The target is a Y4mF family transcriptional regulator from Paracoccaceae.

Target sequence: MIVDTNMTASSITSVSTAEELGRAIRARRLALGLHQADVAMQSGVSAPTVSAIENGKETARIGLVLQICRDLGLQITLST

Starting antibody Fv, numbered sequentially along each chain: VH: QITLKESGPTLVKPTQTLTLTCTVSGFSLEDRPVNWIRQPPGKALEWLGVIHSDDEKEYNAAFMSRLTITKDNSKNQVVLTMNNMDPVDTATYYCARMGIGPARGTLDYWGQGTLVTVSS VL: DIQMTQSPSSLSASVGDRVTITCKASQDIRYYLAWYQQKPGKAPKLLIYDASNRHTGVPDRFSGSGYGTDFTFTISSLQPEDIATYFCQQARSLPWTFGQGTKLEIK

Structure prediction before any mutation:
Amino acid sequence: MIVDTNMTASSITSVSTAEELGRAIRARRLALGLHQADVAMQSGVSAPTVSAIENGKETARIGLVLQICRDLGLQITLST
Amino acid sequence: QITLKESGPTLVKPTQTLTLTCTVSGFSLEDRPVNWIRQPPGKALEWLGVIHSDDEKEYNAAFMSRLTITKDNSKNQVVLTMNNMDPVDTATYYCARMGIGPARGTLDYWGQGTLVTVSS
Amino acid sequence: DIQMTQSPSSLSASVGDRVTITCKASQDIRYYLAWYQQKPGKAPKLLIYDASNRHTGVPDRFSGSGYGTDFTFTISSLQPEDIATYFCQQARSLPWTFGQGTKLEIK
């Protein structure tokens, strides 16, 4: 796991679309100084898959998206 | 319990096509990449290729002209096809799971291996 | 491609000895280095990942260290069941590449 939590630069962002989630993933990756290829290898996928997810691919497999989030230390919280 | 098992053993004649099936259990092919590696008798391991969780493949450049890796996630099978076999391709062939996160890129579980003999 | 050079090629030692095997990478691989044990007729078994972390179930006598290009694998007190060939593998980037192996024998 790359980072589970980091309170130094943490922010909470509400996301409701694949595009908004993709931008949050990209922002986290860039904050960690990582290339898409680094995330891909860590998560067991290809760099094009990371790029597509960051660009908001609506048909991305949810399991891959969640794995990338875990490897970036992004916490996903549900609220009502 | 994580297991991988290669089909075979296999005897092929020069120029024939090799097909090996790796059957996995204890993990999903949608969650972990699987690699193919071979070991000629008394020699070092050679990486052949990988099929990733997203179904994308990468091959060792030395073999890419005659190598194809495919998988069927629902059957838990990864298939290696290697064309135009030659006696120098005689080796034990392994499939192995690749780590992600901690231990990424490491081959953490291996099949028992299958002997492929290429002779006239 | 990243070349892995392993030494020695073979090694003869007594039960109880400290055994050291080295591996050098042709370029910086940080800590992305694994060590495997392979007994005759068997598949390799992962011992060490990320240069120094023991894989599940690996005895404490096996250890690894190093960063960058120079890596060391140590068996602190050789046991009879440790007769095997040992390999390093760089896990920095594809294609994965392996050392040529060190054959360990009991004298």
């Amino acid at each position: 796991m790359i980072v589970d939590t980091n309170m130094t630069a943490s922010s909470i962002t509400s996301v409701s679309t694949a595009e908004e989630l993709g931008r949050a993933i990209r922002a986290r990756r860039l904050a960690l100084g990582l290339h898409q290829a680094d995330v891909a290898m860590q998560s067991g996928v290809s760099a094009p898959t990371v790029s597509a997810i960051e660009n908001g691919k609506e048909t991305a497999r949810i399991g891959l998206v969640l794995q990338i989030c875990r490897d970036l230390g992004l916490q996903i919280t549900l609220s009502t | 319990q994580i297991t991988l098992k290669e089909s075979g053993p296999t005897l092929v004649k020069p120029t024939q096509t090799l097909t090996l099936t790796c059957t996995v259990s204890g993990f999903s092919l949608e969650d972990r990449p699987v690699n193919w590696i071979r070991q000629p008798p008394g020699k070092a391991l050679e990486w052949l290729g990988v099929i990733h969780s997203d179904d994308e493949k990468e091959y060792n450049a030395a073999f890419m002209s005659r190598l194809t890796i495919t998988k069927d996630n629902s059957k838990n099978q990864v298939v290696l096809t290697m064309n135009n076999m030659d006696p120098v391709d005689t080796a034990t062939y392994y499939c192995a799971r690749m780590g992600i996160g901690p231990a990424r890129g490491t081959l953490d579980y291996w099949g028992q291996g299958t002997l492929v003999t290429v002779s006239s | 491609d990243i070349q892995m050079t392993q030494s020695p090629s073979s090694l003869s030692a007594s039960v109880g000895d400290r055994v050291t095997i080295t591996c050098k990478a042709s370029q910086d691989i940080r800590y992305y280095l694994a060590w495997y044990q392979q007994k005759p007729g068997k598949a390799p078994k992962l011992l060490i990942y990320d240069a120094s972390n023991r894989h599940t179930g690996v005895p404490d006598r096996f250890s690894g260290s190093g960063y960058g290009t120079d890596f060391t694998f140590t068996i602190s007190s050789l046991q009879p069941e440790d007769i095997a060939t040992y390999f390093c593998q760089q896990a920095r980037s594809l294609p994965w590449t392996f050392g040529q192996g060190t054959k360990l024998e009991i004298k």

All structures and binding effects described here are computed predictions, not measurements.

What happens when a glycine in CDR-H3 becomes a tyrosine? Heavy-chain p.Gly101Tyr is predicted to leave binding about the same. Tyr101 keeps the backbone-to-backbone hydrogen bond with target Gln42 and trades a bond to that residue's side chain for packing, while heavy-chain Arg104 gains a salt bridge to target Asp38. The starting design remains the template, the best design so far, on which the next swap is made.

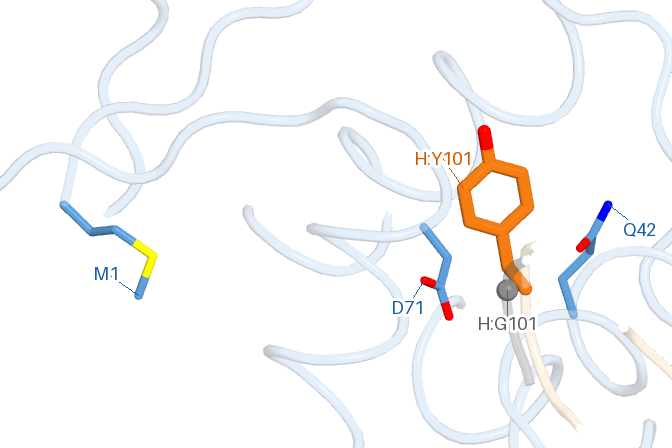
Heavy-chain p.Gly101Tyr, with the old residue in gray, the new one in orange and target Met1, Gln42 and Asp71 in blue. Each close-up shows one of several predicted models, with close polar atoms joined by dashes; the text goes by what most predictions agree on, which may be fewer bonds.

Can lysine stand in for arginine in CDR-L3? Predicted binding hardly changes with light-chain p.Arg92Lys. Arg92 only grazes target Asp38, and Lys92 has no lasting contact with the target, so there seems to be little to lose. The template keeps arginine.

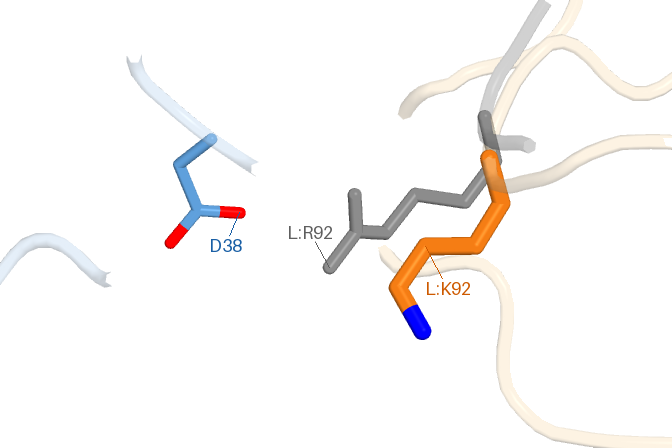
Light-chain p.Arg92Lys beside target Asp38.

How does leucine compare with serine in CDR-H2? Heavy-chain p.Ser53Leu is predicted to improve binding, and this variant becomes the template. The serine side chain hydrogen-bonds to the backbone of target Gly44, whereas leucine packs against that residue. The bonds from its own backbone to target Gly44 and Arg61 survive. Glycine leaves its backbone exposed, and covering it with a nonpolar side chain may be worth more than the lost hydrogen bond.

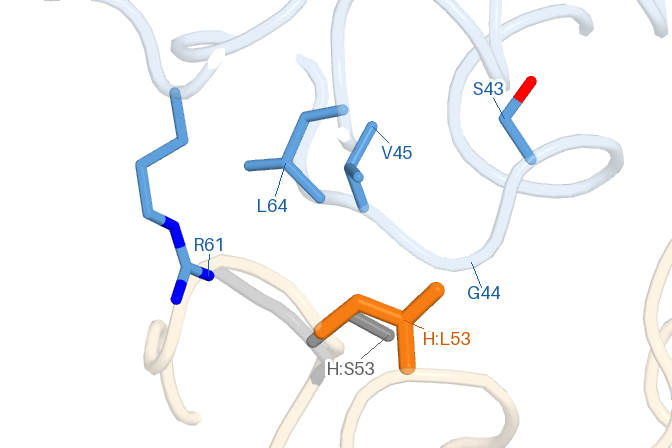
Heavy-chain p.Ser53Leu among target Ser43, Gly44, Val45, Arg61 and Leu64.

What if a CDR-H3 isoleucine gives way to glycine? Heavy-chain p.Ile100Gly is predicted to impair binding severely. Ile100 rests against target Ser43, and without it the antibody cannot be placed reliably on the target. Glycine removes the packing surface and probably loosens the loop, so isoleucine stays.

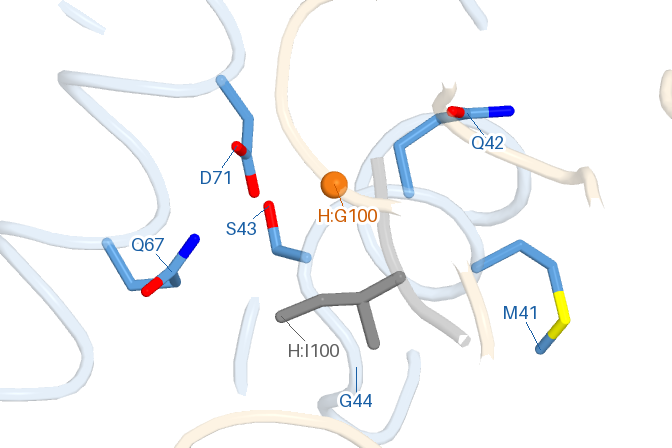
Heavy-chain p.Ile100Gly with target Met41 through Gly44, Gln67 and Asp71.

Does threonine suit the arginine's place further along that loop? With heavy-chain p.Arg104Thr, predicted binding is sharply impaired. In the template, Arg104 lies against target Met41, which a short, branched threonine may struggle to reach. The variant yields no trustworthy model of the complex and is set aside.

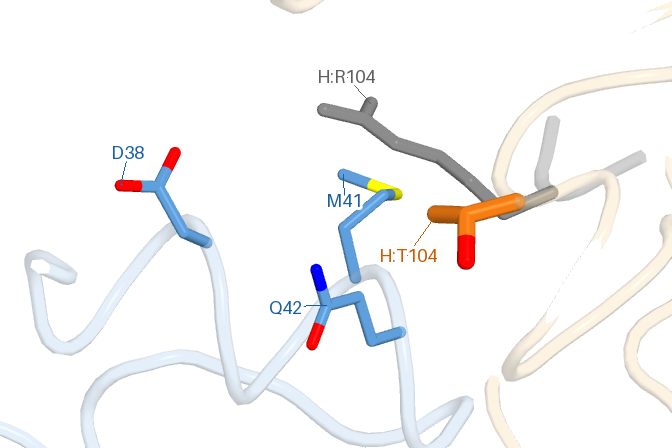
Heavy-chain p.Arg104Thr near target Asp38, Met41 and Gln42.

What about tyrosine at the same position? Heavy-chain p.Arg104Tyr is also predicted to impair binding greatly, and the binding arrangement is again uncertain. Bulk alone apparently cannot replace a long, flexible, charged arginine against target Met41. The template is unchanged.

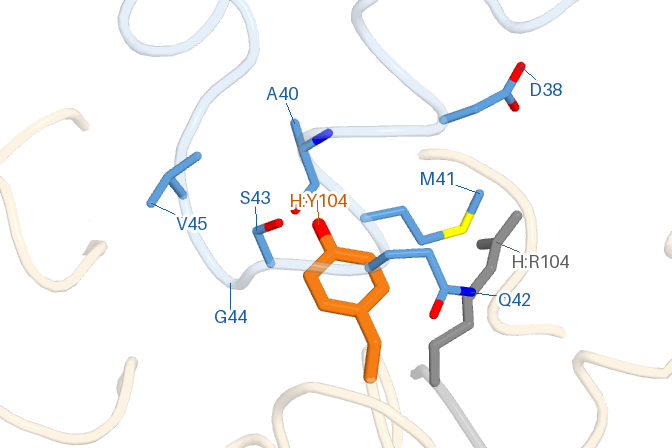
Heavy-chain p.Arg104Tyr with target Asp38 and Ala40 through Val45.

How does tyrosine fare in place of a CDR-L3 leucine? Light-chain p.Leu94Tyr is predicted to improve binding substantially and joins the template. Where Leu94 only brushes target Met41, Tyr94 packs against it, and aromatic rings are good partners for methionine's polarizable sulfur. Heavy-chain His52 and Leu53 also gain packing against target Gly44 and Leu64, respectively, so some of the benefit may come from a closer overall fit.

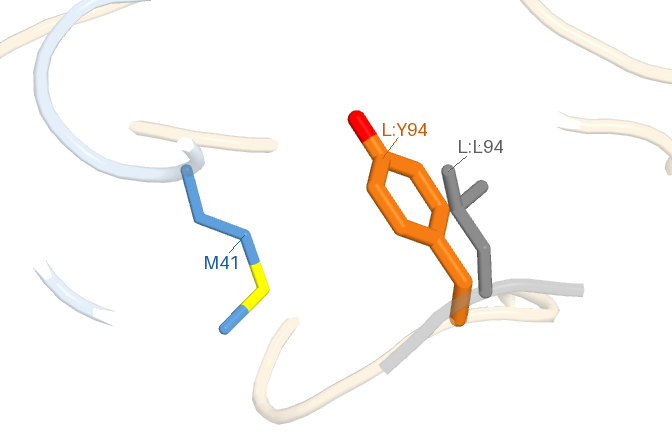
Light-chain p.Leu94Tyr beside target Met41.

Does the charge on a CDR-H1 glutamate matter? Heavy-chain p.Glu30Gln makes little difference to predicted binding. Although Glu30 forms a salt bridge with target Arg61 in the starting design, it has only a glancing contact in the current template, as does glutamine. The swap is not carried forward.

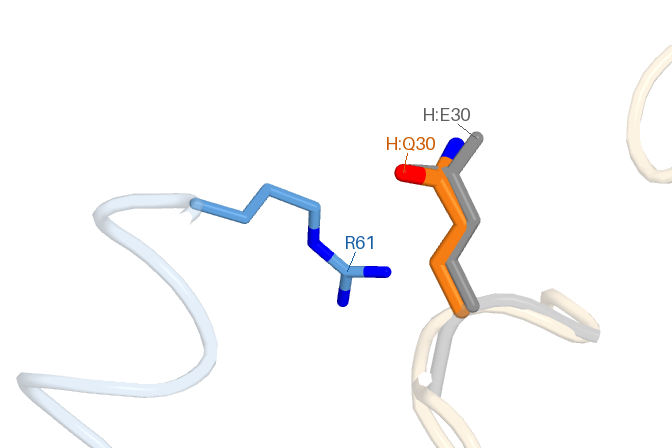
Heavy-chain p.Glu30Gln beside target Arg61.

And if a CDR-H2 glutamate becomes histidine? Heavy-chain p.Glu56His is predicted to impair binding strongly, so glutamate stays. Both residues pack against target Ser46, and the contacts do not explain the difference.

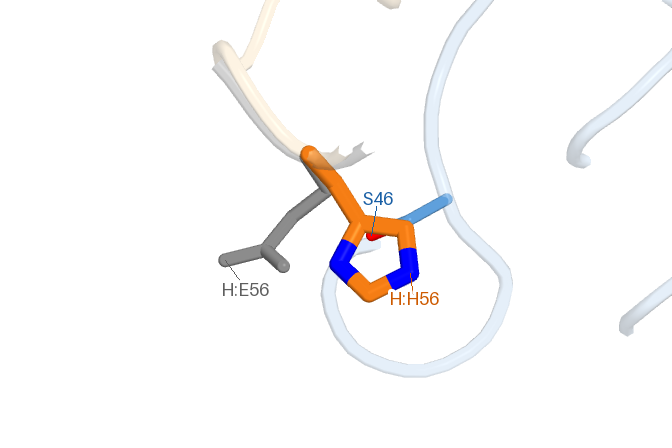
Heavy-chain p.Glu56His beside target Ser46.

What does proline do one position along? Heavy-chain p.Lys57Pro is predicted to improve binding and enters the template. Neither residue makes a persistent contact with the target, so the effect is presumably indirect. Proline restricts the backbone and might steady CDR-H2, though losing lysine's charge could also matter.

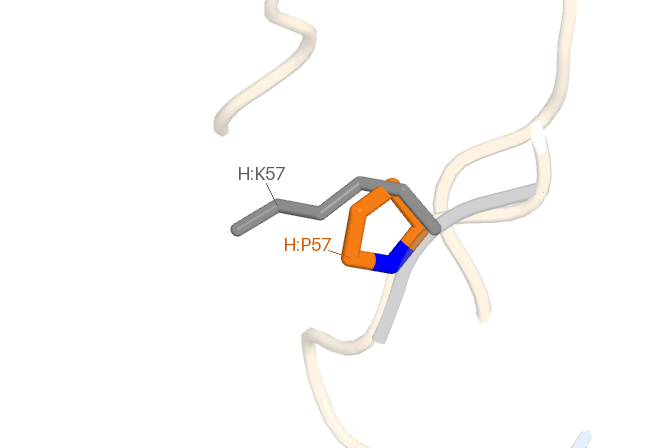
Heavy-chain p.Lys57Pro, with no target residue close enough to be drawn.

Back in CDR-H3, how does histidine compare with glycine? Heavy-chain p.Gly101His is predicted to impair binding and is not kept. His101 packs against target Arg70 but gives up the backbone hydrogen bonds to target Gln42. Other contacts shift too: heavy-chain Leu53 moves from target Gly44 to Val45, and heavy-chain Ile100 leaves target Ser43. Tyrosine, tolerated here on an earlier template, preserves the backbone-to-backbone bond, which suggests that this bond matters more than small size.

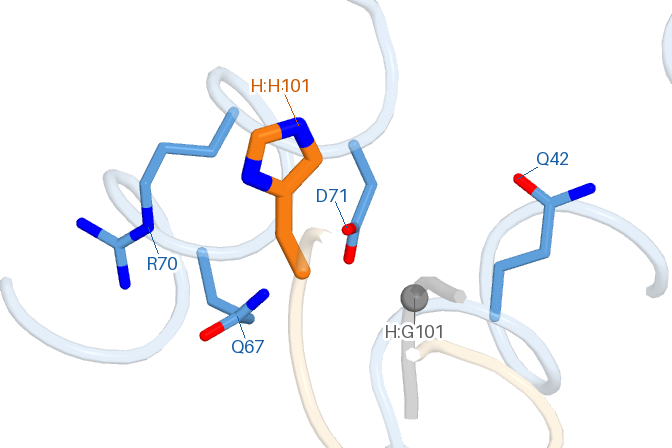
Heavy-chain p.Gly101His among target Gln42, Gln67, Arg70 and Asp71.

What comes of exchanging a CDR-H2 aspartate for tryptophan? This trial, heavy-chain p.Asp54Trp, is predicted to impair binding severely. Asp54 hydrogen-bonds to the backbone of target Ser46 and the side chains of target Ser46 and Thr49, and it packs against target Val45 and Thr49. A compact carboxylate suits those donors, while tryptophan cannot accept the same bonds and probably crowds the site. No dependable bound structure emerges, and aspartate stays.

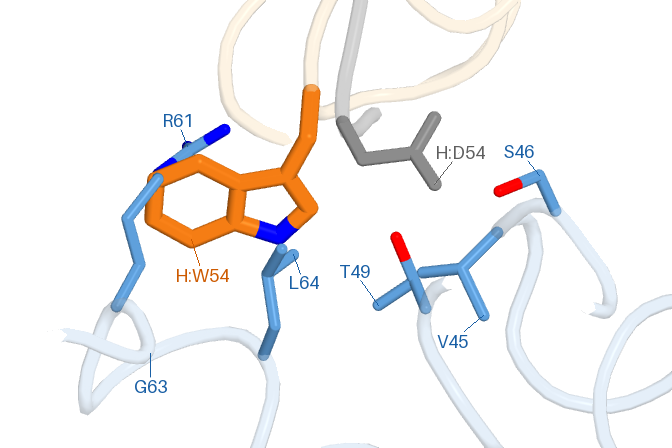
Heavy-chain p.Asp54Trp laid onto the template's pose, with target Val45, Ser46, Thr49, Arg61, Gly63 and Leu64.

Does ring size matter at the CDR-L3 tryptophan? Light-chain p.Trp96Phe leaves predicted binding essentially level. Either ring packs against target Met41, so the smaller one seems sufficient, and heavy-chain His52 picks up a contact with target Ser46. The template retains tryptophan.

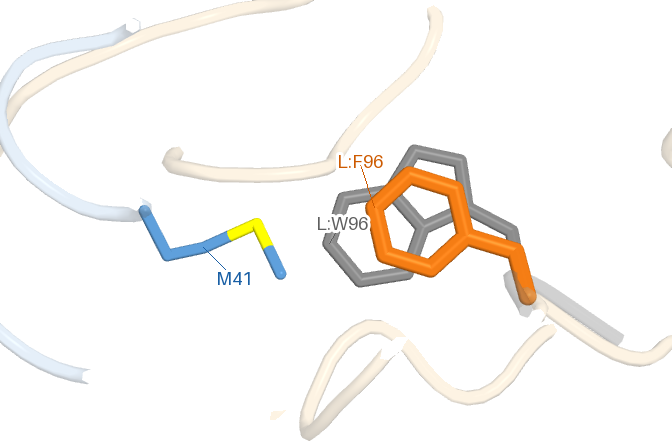
Light-chain p.Trp96Phe beside target Met41.

How does arginine do in place of the nearby tyrosine? Predicted binding is greatly impaired by light-chain p.Tyr94Arg. Arginine only skims target Met41, as leucine does in the earlier template, and a new contact between heavy-chain His52 and target Ser46 does not compensate. The aromatic ring looks like the useful feature, and tyrosine stays.

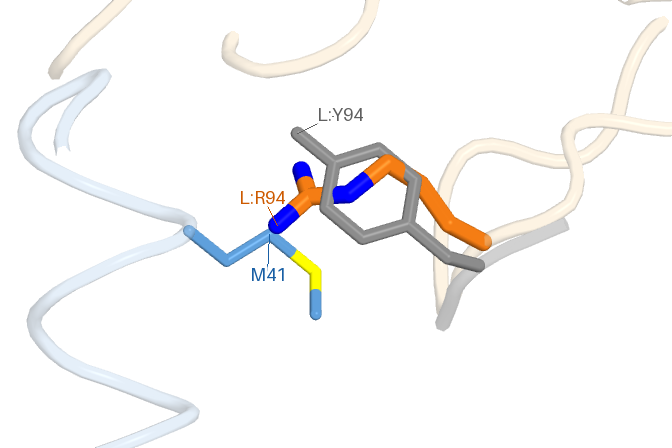
Light-chain p.Tyr94Arg beside target Met41.

What does serine do in place of the CDR-H3 arginine? Heavy-chain p.Arg104Ser is predicted to impair binding heavily, leaving the template as it is. Arg104 now packs against both target Met41 and Gln42, but serine reaches only Gln42. The backbone of heavy-chain Gly101 also loses its bond to the target Gln42 side chain, so arginine may help position the loop as well as cover the methionine.

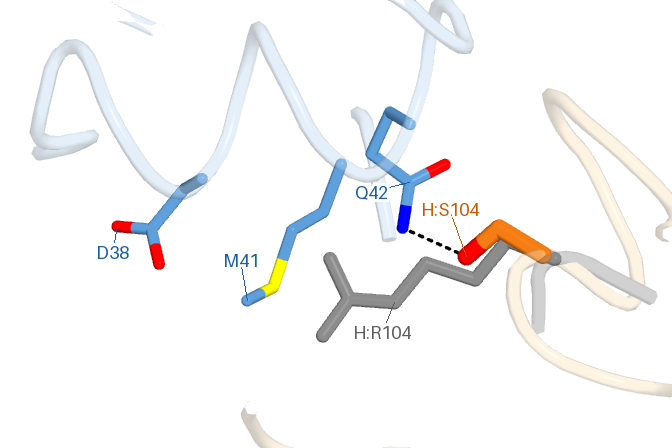
Heavy-chain p.Arg104Ser near target Asp38, Met41 and Gln42.

The best design overall combines heavy-chain p.Ser53Leu and p.Lys57Pro with light-chain p.Leu94Tyr. It is predicted to bind far better than the starting design, and its interface is modelled with confidence.

Final sequence: VH: QITLKESGPTLVKPTQTLTLTCTVSGFSLEDRPVNWIRQPPGKALEWLGVIHLDDEPEYNAAFMSRLTITKDNSKNQVVLTMNNMDPVDTATYYCARMGIGPARGTLDYWGQGTLVTVSS VL: DIQMTQSPSSLSASVGDRVTITCKASQDIRYYLAWYQQKPGKAPKLLIYDASNRHTGVPDRFSGSGYGTDFTFTISSLQPEDIATYFCQQARSYPWTFGQGTKLEIK

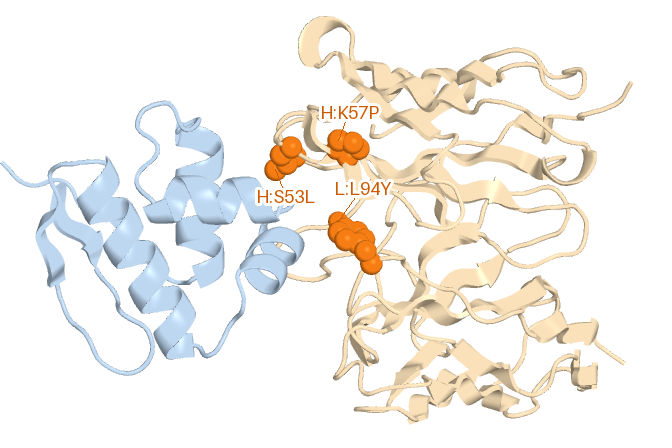
The whole final complex, with the target in pale blue, the binder in pale orange and the side chains that differ from the start as orange spheres.

Against this target, the predictions favor a binder that covers the stretch from Met41 to Ser46, where a helix runs into a loop. Around target Met41, they favor tyrosine at light-chain 94, either tryptophan or phenylalanine at light-chain 96, and arginine at heavy-chain 104. Next to these, heavy-chain Ile100 supplies nonpolar packing against target Ser43 and Gln67, and heavy-chain 101 does best when its backbone pairs with that of target Gln42.

Along the target's loop, the favored heavy-chain residues are leucine at 53 to cover target Gly44 and Leu64, aspartate at 54 to hydrogen-bond with target Ser46 and Thr49, glutamate at 56, and proline at 57, away from direct contact. Heavy-chain 30 and light-chain 92 tolerate the conservative swaps tried. The predictions argue against stripping the side chain from heavy-chain 100, replacing heavy-chain Arg104, putting tryptophan at heavy-chain 54 or histidine at heavy-chain 56 or 101, and giving up the ring at light-chain 94.